Researcher: The most distinctive feature of this site, on the bacterial PilZ domain-containing protein, is an acidic side chain, a glutamate gripped by two arginines of the starting minibinder. Here are both chains.
Target sequence: MDLQEIKRKYFRINIKGNDAFSIKVNNVPHELIEIGDTGIGIKLTSEDIFYTVEDKLPIELKAENQVYNFQGKVVHITPTGPEDFLCGIEFINVDKDTQTKWMNFVQSSREKVFKEE
Starting binder: MSPVERLFQFGLAYFRKNAPGRADLRAELRRSYEAIAADPGLSTREKLRALARVIVRLHQRSQ

Structure prediction before any mutation:
């Protein structure tokens, strides 16, 4: 998956001051930066445990009133700020019902972002 | 493996994958890591921040 494909599939969300979102990756809280149909992006700083590309990690994502438990695979870690990195994680082995609920949530969230723009 | 060394190993792997023809970037990363790791005036947190900034700057030069 190249950077252009990743940019087309994911969008940034504003999670500051939004109590409806929280994420743990490998049981460690992280800042969620972007979501997409098949994965998420989290912020890594120098104070985080750095993952390796291809790592498979459990994900607990709480969004609004829904909790999602995914198994994720790290697909990239890319510099994005002066000391910040974006860690892209792709969900794996997602059952059909969970995928449908997640994709509906992502679409609803995408529509809210476009209205605010 | 210390947190500082772990971040250094991430940086080596990152440039090996994303800029394989740029051995100069990996060499500079190693020199910076060695200087940072040996600096007694820096805490572990300060060393990690400094090394992360080196990685980002080298990435920008690789673009």
């Amino acid at each position: 998956m190249d950077l252009q494909e990743i940019k087309r599939k994911y969008f940034r969300i504003n999670i500051k001051g939004n109590d409806a979102f929280s994420i743990k990756v490998n049981n460690v809280p992280h800042e969620l930066i972007e979501i997409g149909d098949t994965g998420i992006g989290i912020k890594l700083t120098s104070e985080d445990i750095f993952y390796t590309v291809e790592d498979k990690l459990p994900i607990e994502l709480k969004a609004e009133n829904q909790v999602y438990n995914f198994q994720g695979k790290v697909v990239h870690i890319t510099p994005t700020g002066p000391e910040d990195f974006l860690c892209g994680i792709e969900f794996i082995n997602v059952d059909k019902d969970t995928q449908t609920k997640w994709m509906n949530f992502v679409q609803s969230s995408r529509e809210k972002v476009f209205k605010e723009e | 493996m210390s947190p500082v060394e772990r971040l250094f190993q991430f940086g080596l792997a990152y440039f090996r994958k994303n800029a394989p023809g740029r051995a100069d970037l990996r060499a500079e990363l190693r020199r910076s890591y060695e200087a940072i790791a040996a600096d007694p005036g820096l805490s572990t947190r300060e060393k990690l921040r400094a090394l992360a900034r080196v990685i980002v700057r080298l990435h920008q030069r690789s673009q």
That glutamate is the target's E83, and the arginines are the binder's R49 and R53. What surrounds them?

Modeller: Structures and binding outcomes alike are computed here, read from how a structure prediction model scores the interface; none is measured. In the starting model, helices 1 and 3 of the binder make the contacts. From helix 3, R49 and R53 form salt bridges with the target's E83, R45 forms one with E47, L48 rests on S46, and A52, I55 and V56 lie against F85, with V56 also reaching P82. From helix 1, L7 touches F50, F10 covers F50, I77 and F85, and Y14 sits on P79, as does H59 from helix 3. This design is the current lead until something beats it.

Researcher: Start in the middle of helix 1. What would you expect if F10R were applied to the binder? F10 lies against the target's F50, I77 and F85.

Modeller: Much weaker binding, by prediction. The model finds no settled placement for the variant, so there are no new contacts to read. A likely reason is that a charged side chain replaces an aromatic one on a greasy patch. The current lead stays.

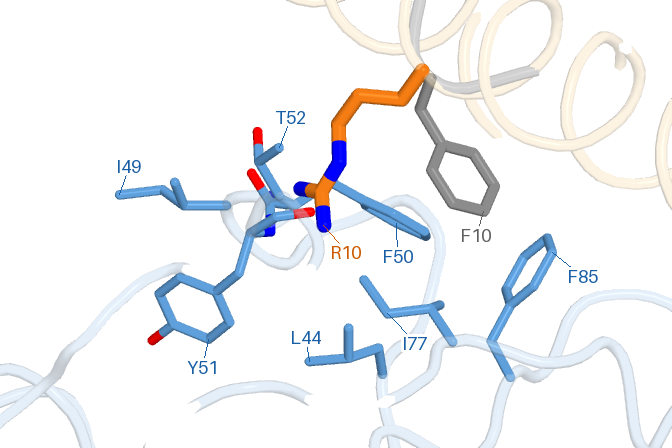
Close-up of F10R laid onto the starting design's pose, with the old side chain gray, the new one orange and target residues including F50, I77 and F85 in blue. These views use one predicted model apiece and draw its polar contacts as dashes; only those that persist from model to model count as bonds in the text.

Researcher: Now two positions on helix 3, R45P+R53L. Help me understand their effect on how well the binder recognises the target.

Modeller: R45 pairs with the target's E47, and R53 both touches E83 and pairs with it. Predicted recognition suffers badly, and the pose is too uncertain to show what P45 or L53 does. Both replacements remove a positive charge that faces an acidic residue, and proline can also disturb a helix. Since they come together, neither can be blamed alone. The lead is unchanged.

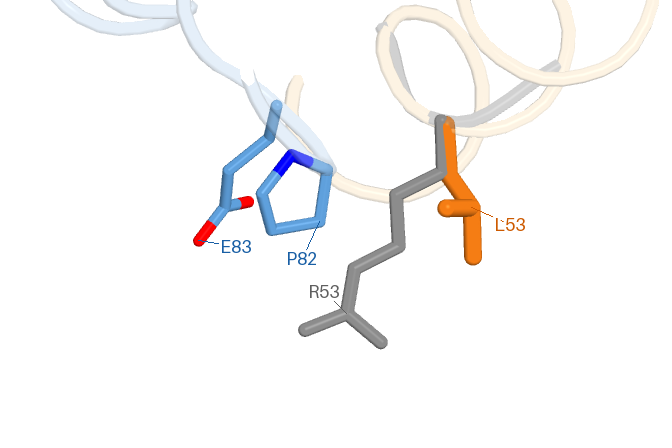
Close-up of R53L laid onto the earlier design's pose, with the target's P82 and E83.

Researcher: Take the other arginine on E83 by itself. Does R49I leave the binder better or worse than the current lead?

Modeller: R49 lies against E83 and forms a salt bridge with it. The replacement is predicted to be far worse, again without a trustworthy pose. Isoleucine has no charge to offer a glutamate, which probably matters here, and this time no second replacement clouds the reading. R49 stays in the lead.

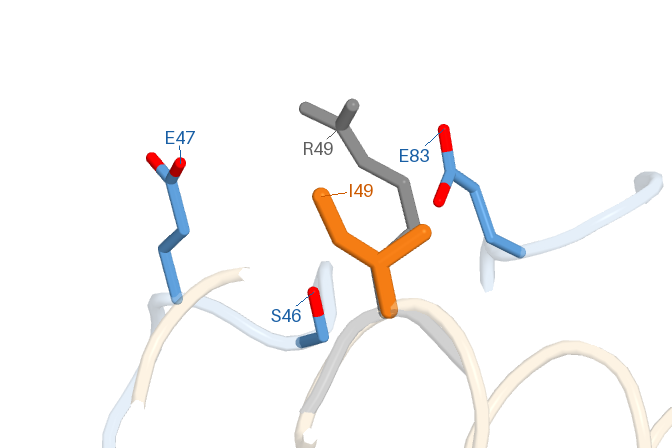
Close-up of R49I laid onto the earlier design's pose, with the target's S46, E47 and E83.

Researcher: Back to helix 1, near its start. What would you expect from L7H? L7 rests on the target's F50.

Modeller: Much weaker binding, according to the model, which cannot place the variant reliably. Histidine is more polar than leucine, so it is plausibly a poorer partner for a phenylalanine. L7 is kept.

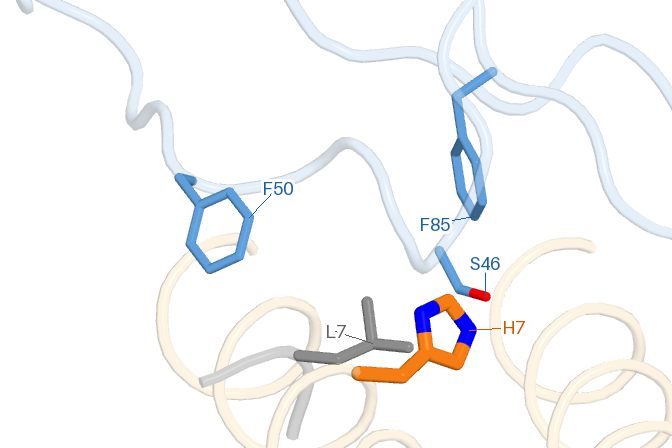
Close-up of L7H, with the target's S46, F50 and F85.

Researcher: Further along the same helix, Y14 sits on the target's P79. How does Y14I affect recognition?

Modeller: It suffers in the prediction, plainly but less drastically than in the steps so far. Here there is a pose to read. I14 leaves P79 and touches F85 instead. L7 trades F50 for I49, F10 adds I49, and V56 picks up P79. The new contacts evidently don't compensate, perhaps because isoleucine lacks the aromatic ring that suits a proline. The lead stays as it is.

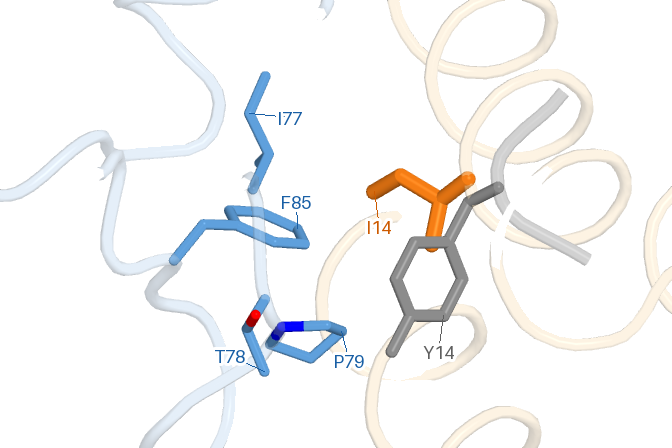
Close-up of Y14I, with the target's I77, T78, P79 and F85.

Researcher: Then consider a larger ring there, joined by a change on helix 3: Y14W+H59R. Both old residues touch P79. Is the pair better or worse than the current lead?

Modeller: Far worse, the model suggests, with no dependable pose. Tryptophan is bulkier than tyrosine and arginine brings a charge to P79, so either could be at fault; the step cannot separate them. Neither is carried forward.

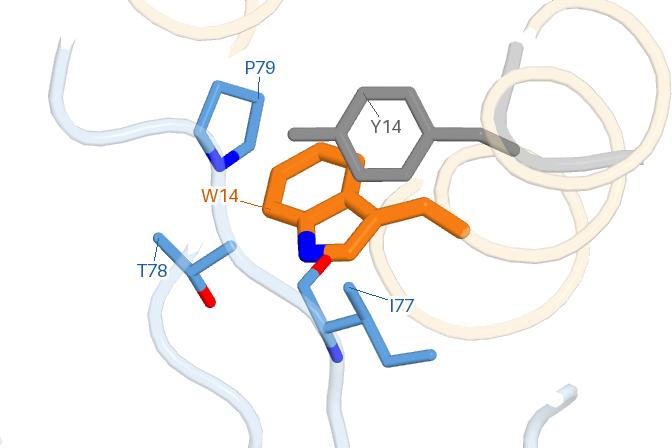
Close-up of Y14W, with the target's I77, T78 and P79.

Researcher: And a smaller side chain at that position, Y14V alone, again replacing the tyrosine on P79?

Modeller: Expect much weaker binding; the predicted complex loses any clear arrangement. Valine is small and has no ring, so it probably covers the proline poorly. That agrees with the isoleucine result, though valine fares worse. Y14 remains.

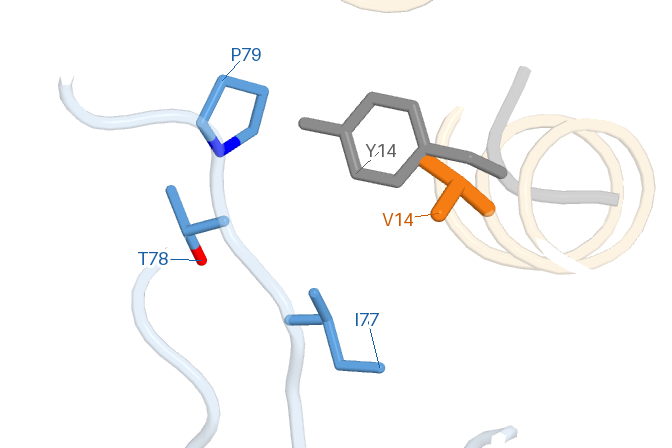
Close-up of Y14V, with the target's I77, T78 and P79.

Researcher: What does F10M+R53Y do to recognition? F10 covers the target's F50, I77 and F85, while R53 pairs with E83.

Modeller: Recognition drops sharply in the prediction, and the variant has no reliable pose. Methionine is still greasy but has no ring, and tyrosine gives up the positive charge opposite E83. Either loss may contribute, and the step doesn't say which dominates. The current lead holds.

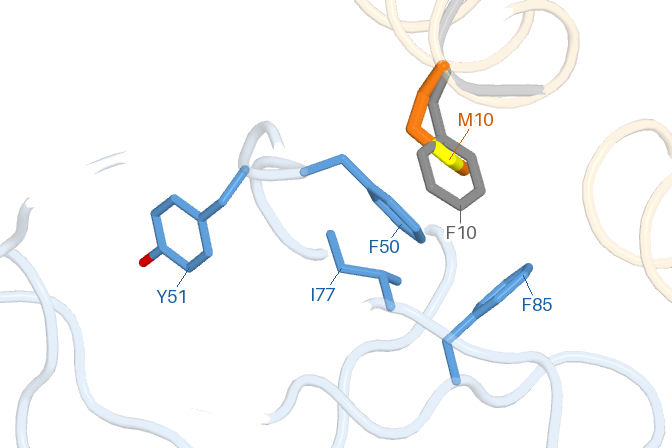
Close-up of F10M laid onto the earlier design's pose, with the target's F50, Y51, I77 and F85.

Researcher: Next, A23P+V56W. A23 is on helix 2 and has no steady contact with the target; V56, on helix 3, touches P82 and F85. Better or worse than the current lead?

Modeller: Far better, as predicted, and both replacements enter the current lead. W56 now spreads over P79, T80, G81 and P82. R53 also touches P82, and its backbone hydrogen-bonds to the backbone of P82, while I55 lets go of F85. The broad aromatic surface of tryptophan probably suits this proline-rich stretch. P23 still touches nothing on the target, but as the two arrive together, this step alone can't divide the credit.

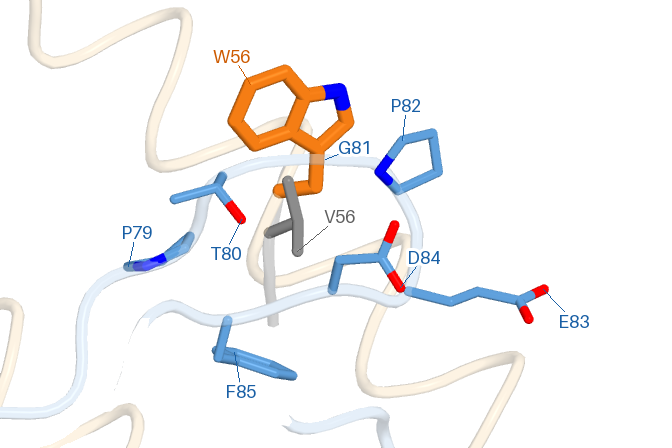
Close-up of V56W, with target residues including P79, T80, G81 and P82.

Researcher: Then test one of them. What would you expect if W56V were applied to the current lead, keeping P23? W56 covers P79, T80, G81 and P82.

Modeller: Much weaker binding, in the model's estimate. V56 returns to P82 and F85, I55 regains F85, and R53 loses both its contact and its backbone hydrogen bond with P82. So P23 without W56 falls far short of the lead, which points to the tryptophan as essential to the gain, probably through its larger surface. Whether P23 helps at all remains open. W56 stays.

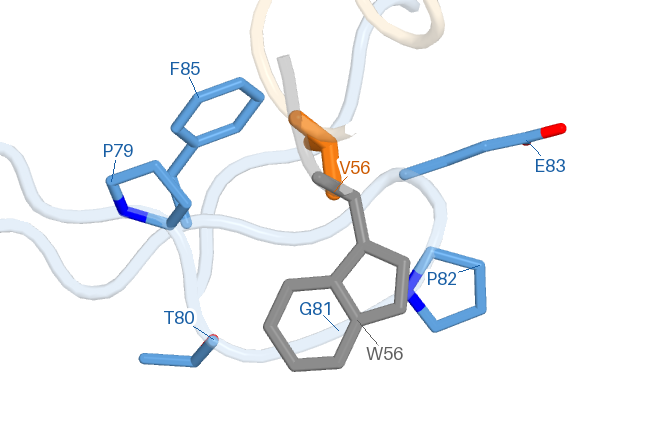
Close-up of W56V, with target residues including P79, T80, G81 and P82.

Researcher: How is recognition affected by Y14F+H59Y? In this lead Y14 touches T78 and P79, and H59 touches P79.

Modeller: It looks essentially the same in the prediction. F14 keeps T78 and P79, and Y59 keeps P79. Both new side chains are aromatic, which likely explains why the contacts survive; the tyrosine's hydroxyl at 14 doesn't appear to be needed. With no clear gain, the lead keeps Y14 and H59.

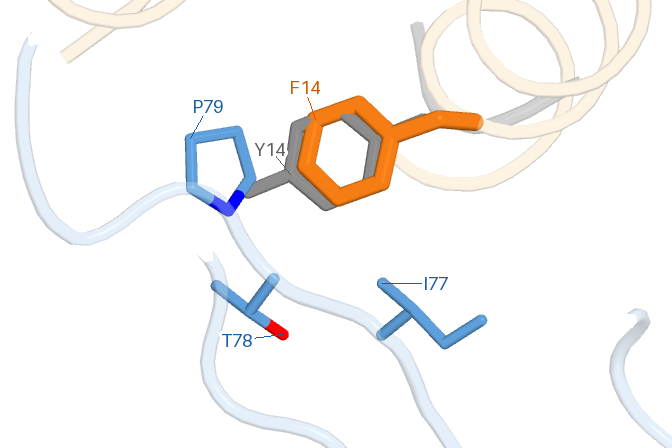
Close-up of Y14F, with the target's I77, T78 and P79.

Researcher: Does R6Q+N18T, both on helix 1, leave the binder better or worse than the current lead?

Modeller: R6 only grazes the target's I49 and F50, and N18 has no lasting contact. The prediction is neither: binding comes out about equal. Q6 grazes the same two residues and T18 remains out of contact. Side chains this lightly involved probably have little to lose. The lead is not altered.

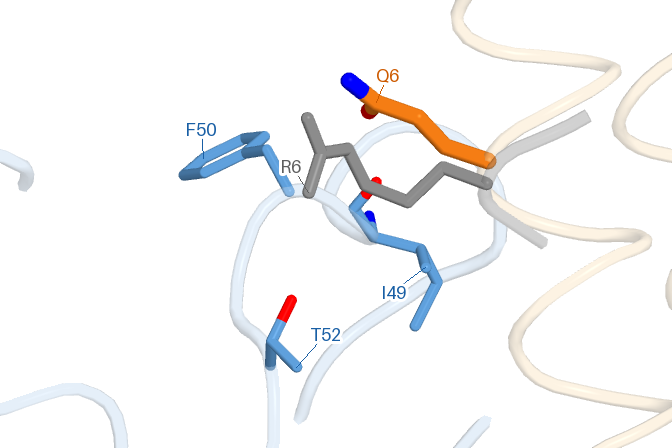
Close-up of R6Q, with the target's I49, F50 and T52.

Researcher: Return to F10R, now with P23 and W56 in place. F10 touches I77 and F85 in this lead. What would you expect?

Modeller: Stronger binding, by prediction, so R10 joins the current lead. Its side chain hydrogen-bonds to the backbone of the target's D48 while still lying along I77 and F85. Around it, R6 touches I49, L7 touches F85 and I55 touches P79. Arginine can plausibly do both jobs, having a long chain and a polar, charged end. The same replacement fails on the starting design, so its value depends on the background; the contacts don't show why.

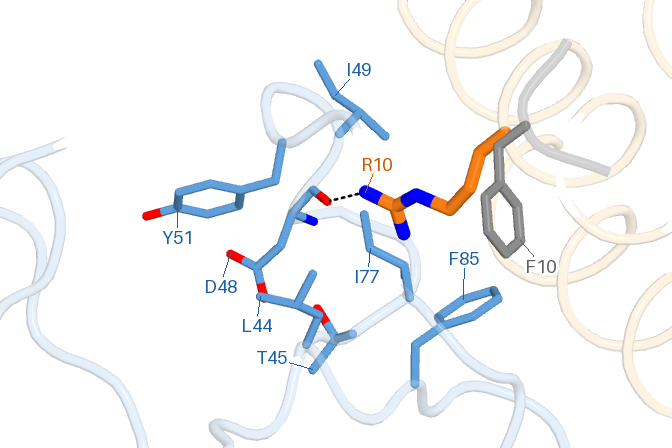
Close-up of F10R, with target residues including D48, I77 and F85.

Researcher: Now R49F+I55T on helix 3. R49 pairs with E83, and I55 touches P79 and F85. What happens to recognition?

Modeller: It collapses in the prediction. The whole pose shifts, F49 and T55 have no steady contact with the target, and R53 loses E83 too. Losing a charge opposite E83 and greasy bulk near F85 are both plausible causes, but they can't be told apart. The lead is untouched.

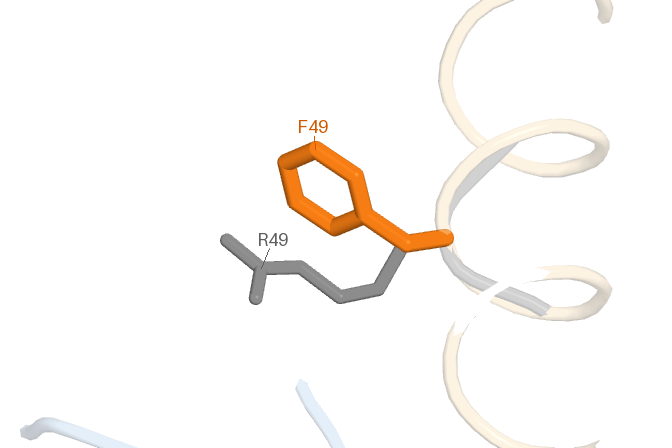
Close-up of R49F, with the old binder laid onto the new pose and no target residue close enough to be drawn.

Researcher: Is R49Y+A52R better or worse than the current lead? R49 makes the same salt bridge with E83, and little A52 sits against F85.

Modeller: Far worse, the model predicts, without a believable pose. Tyrosine cannot replace the positive charge, and arginine puts much more bulk where alanine fits. Either may be responsible. R49 and A52 stay.

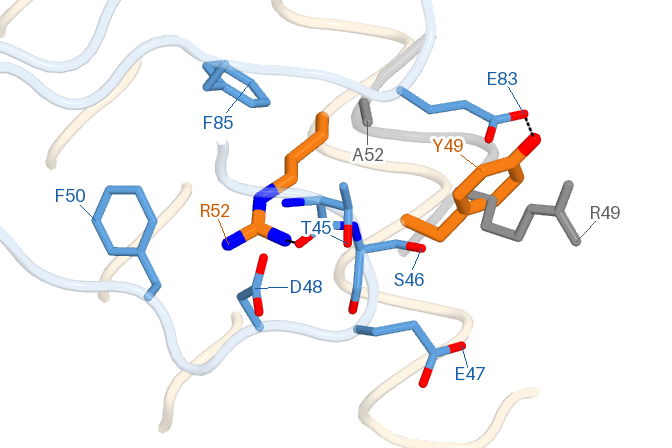
Close-up of R49Y and A52R, with target residues including E47, E83 and F85.

Researcher: What would you expect from I55F+H59Y? I55 touches P79 and F85, and H59 touches P79.

Modeller: Roughly unchanged binding, in the prediction. F55 keeps both P79 and F85, and Y59 adds T78 to P79, though R10 loses F85. Phenylalanine is greasy like isoleucine, which probably lets it fill the same role. The current lead is kept.

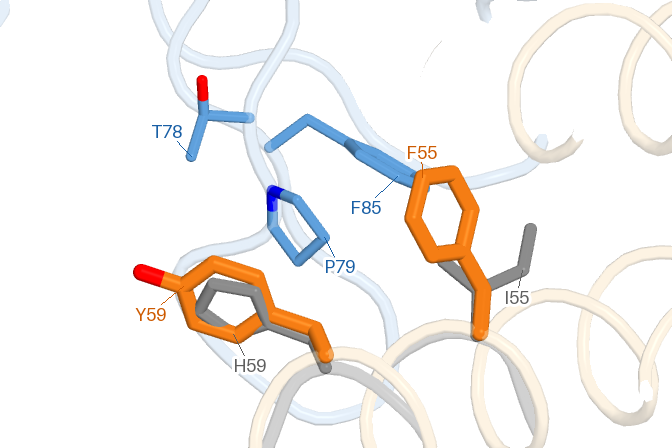
Close-up of I55F and H59Y, with the target's T78, P79 and F85.

Researcher: Which design stands as the overall best?

Modeller: The one carrying A23P, V56W and F10R, predicted to bind far better than the start.
Final binder: MSPVERLFQRGLAYFRKNAPGRPDLRAELRRSYEAIAADPGLSTREKLRALARVIWRLHQRSQ
Its modelled interface is confident, though whether it binds in reality is unknown.

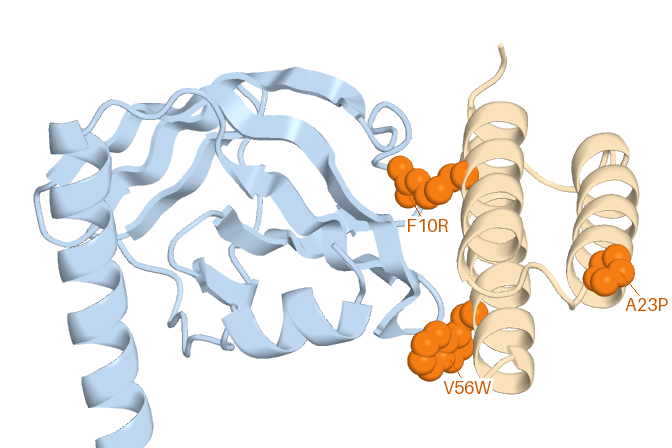
The whole final complex, with the target pale blue, the binder pale orange and the side chains that differ from the start as orange spheres.

Researcher: So what does this target want from a binder?

Modeller: The predictions favor a positive charge opposite E83. R49 is the firmest case: isoleucine alone fails there, and phenylalanine and tyrosine fail in company. R53 and R45, facing E83 and E47, look worth keeping, but their replacements are only seen alongside others.

Over P79 to P82, they favor a broad aromatic side chain at 56, where tryptophan far outdoes valine. Position 14 wants an aromatic of moderate size: tyrosine serves, phenylalanine seems to, and isoleucine and valine fall short. Tryptophan there remains unsettled, since it is seen only with H59R. Position 59 appears to accept histidine or tyrosine.

Around I49, F50 and F85, keep L7 greasy and avoid histidine there. Position 55 seems to tolerate isoleucine or phenylalanine, while threonine is doubtful. Keeping A52 small is prudent, though unproven. At 10, arginine is favored for reaching D48's backbone, but only in the background with P23 and W56; on the starting design, phenylalanine is the better choice. A replacement is therefore worth judging again once its surroundings change.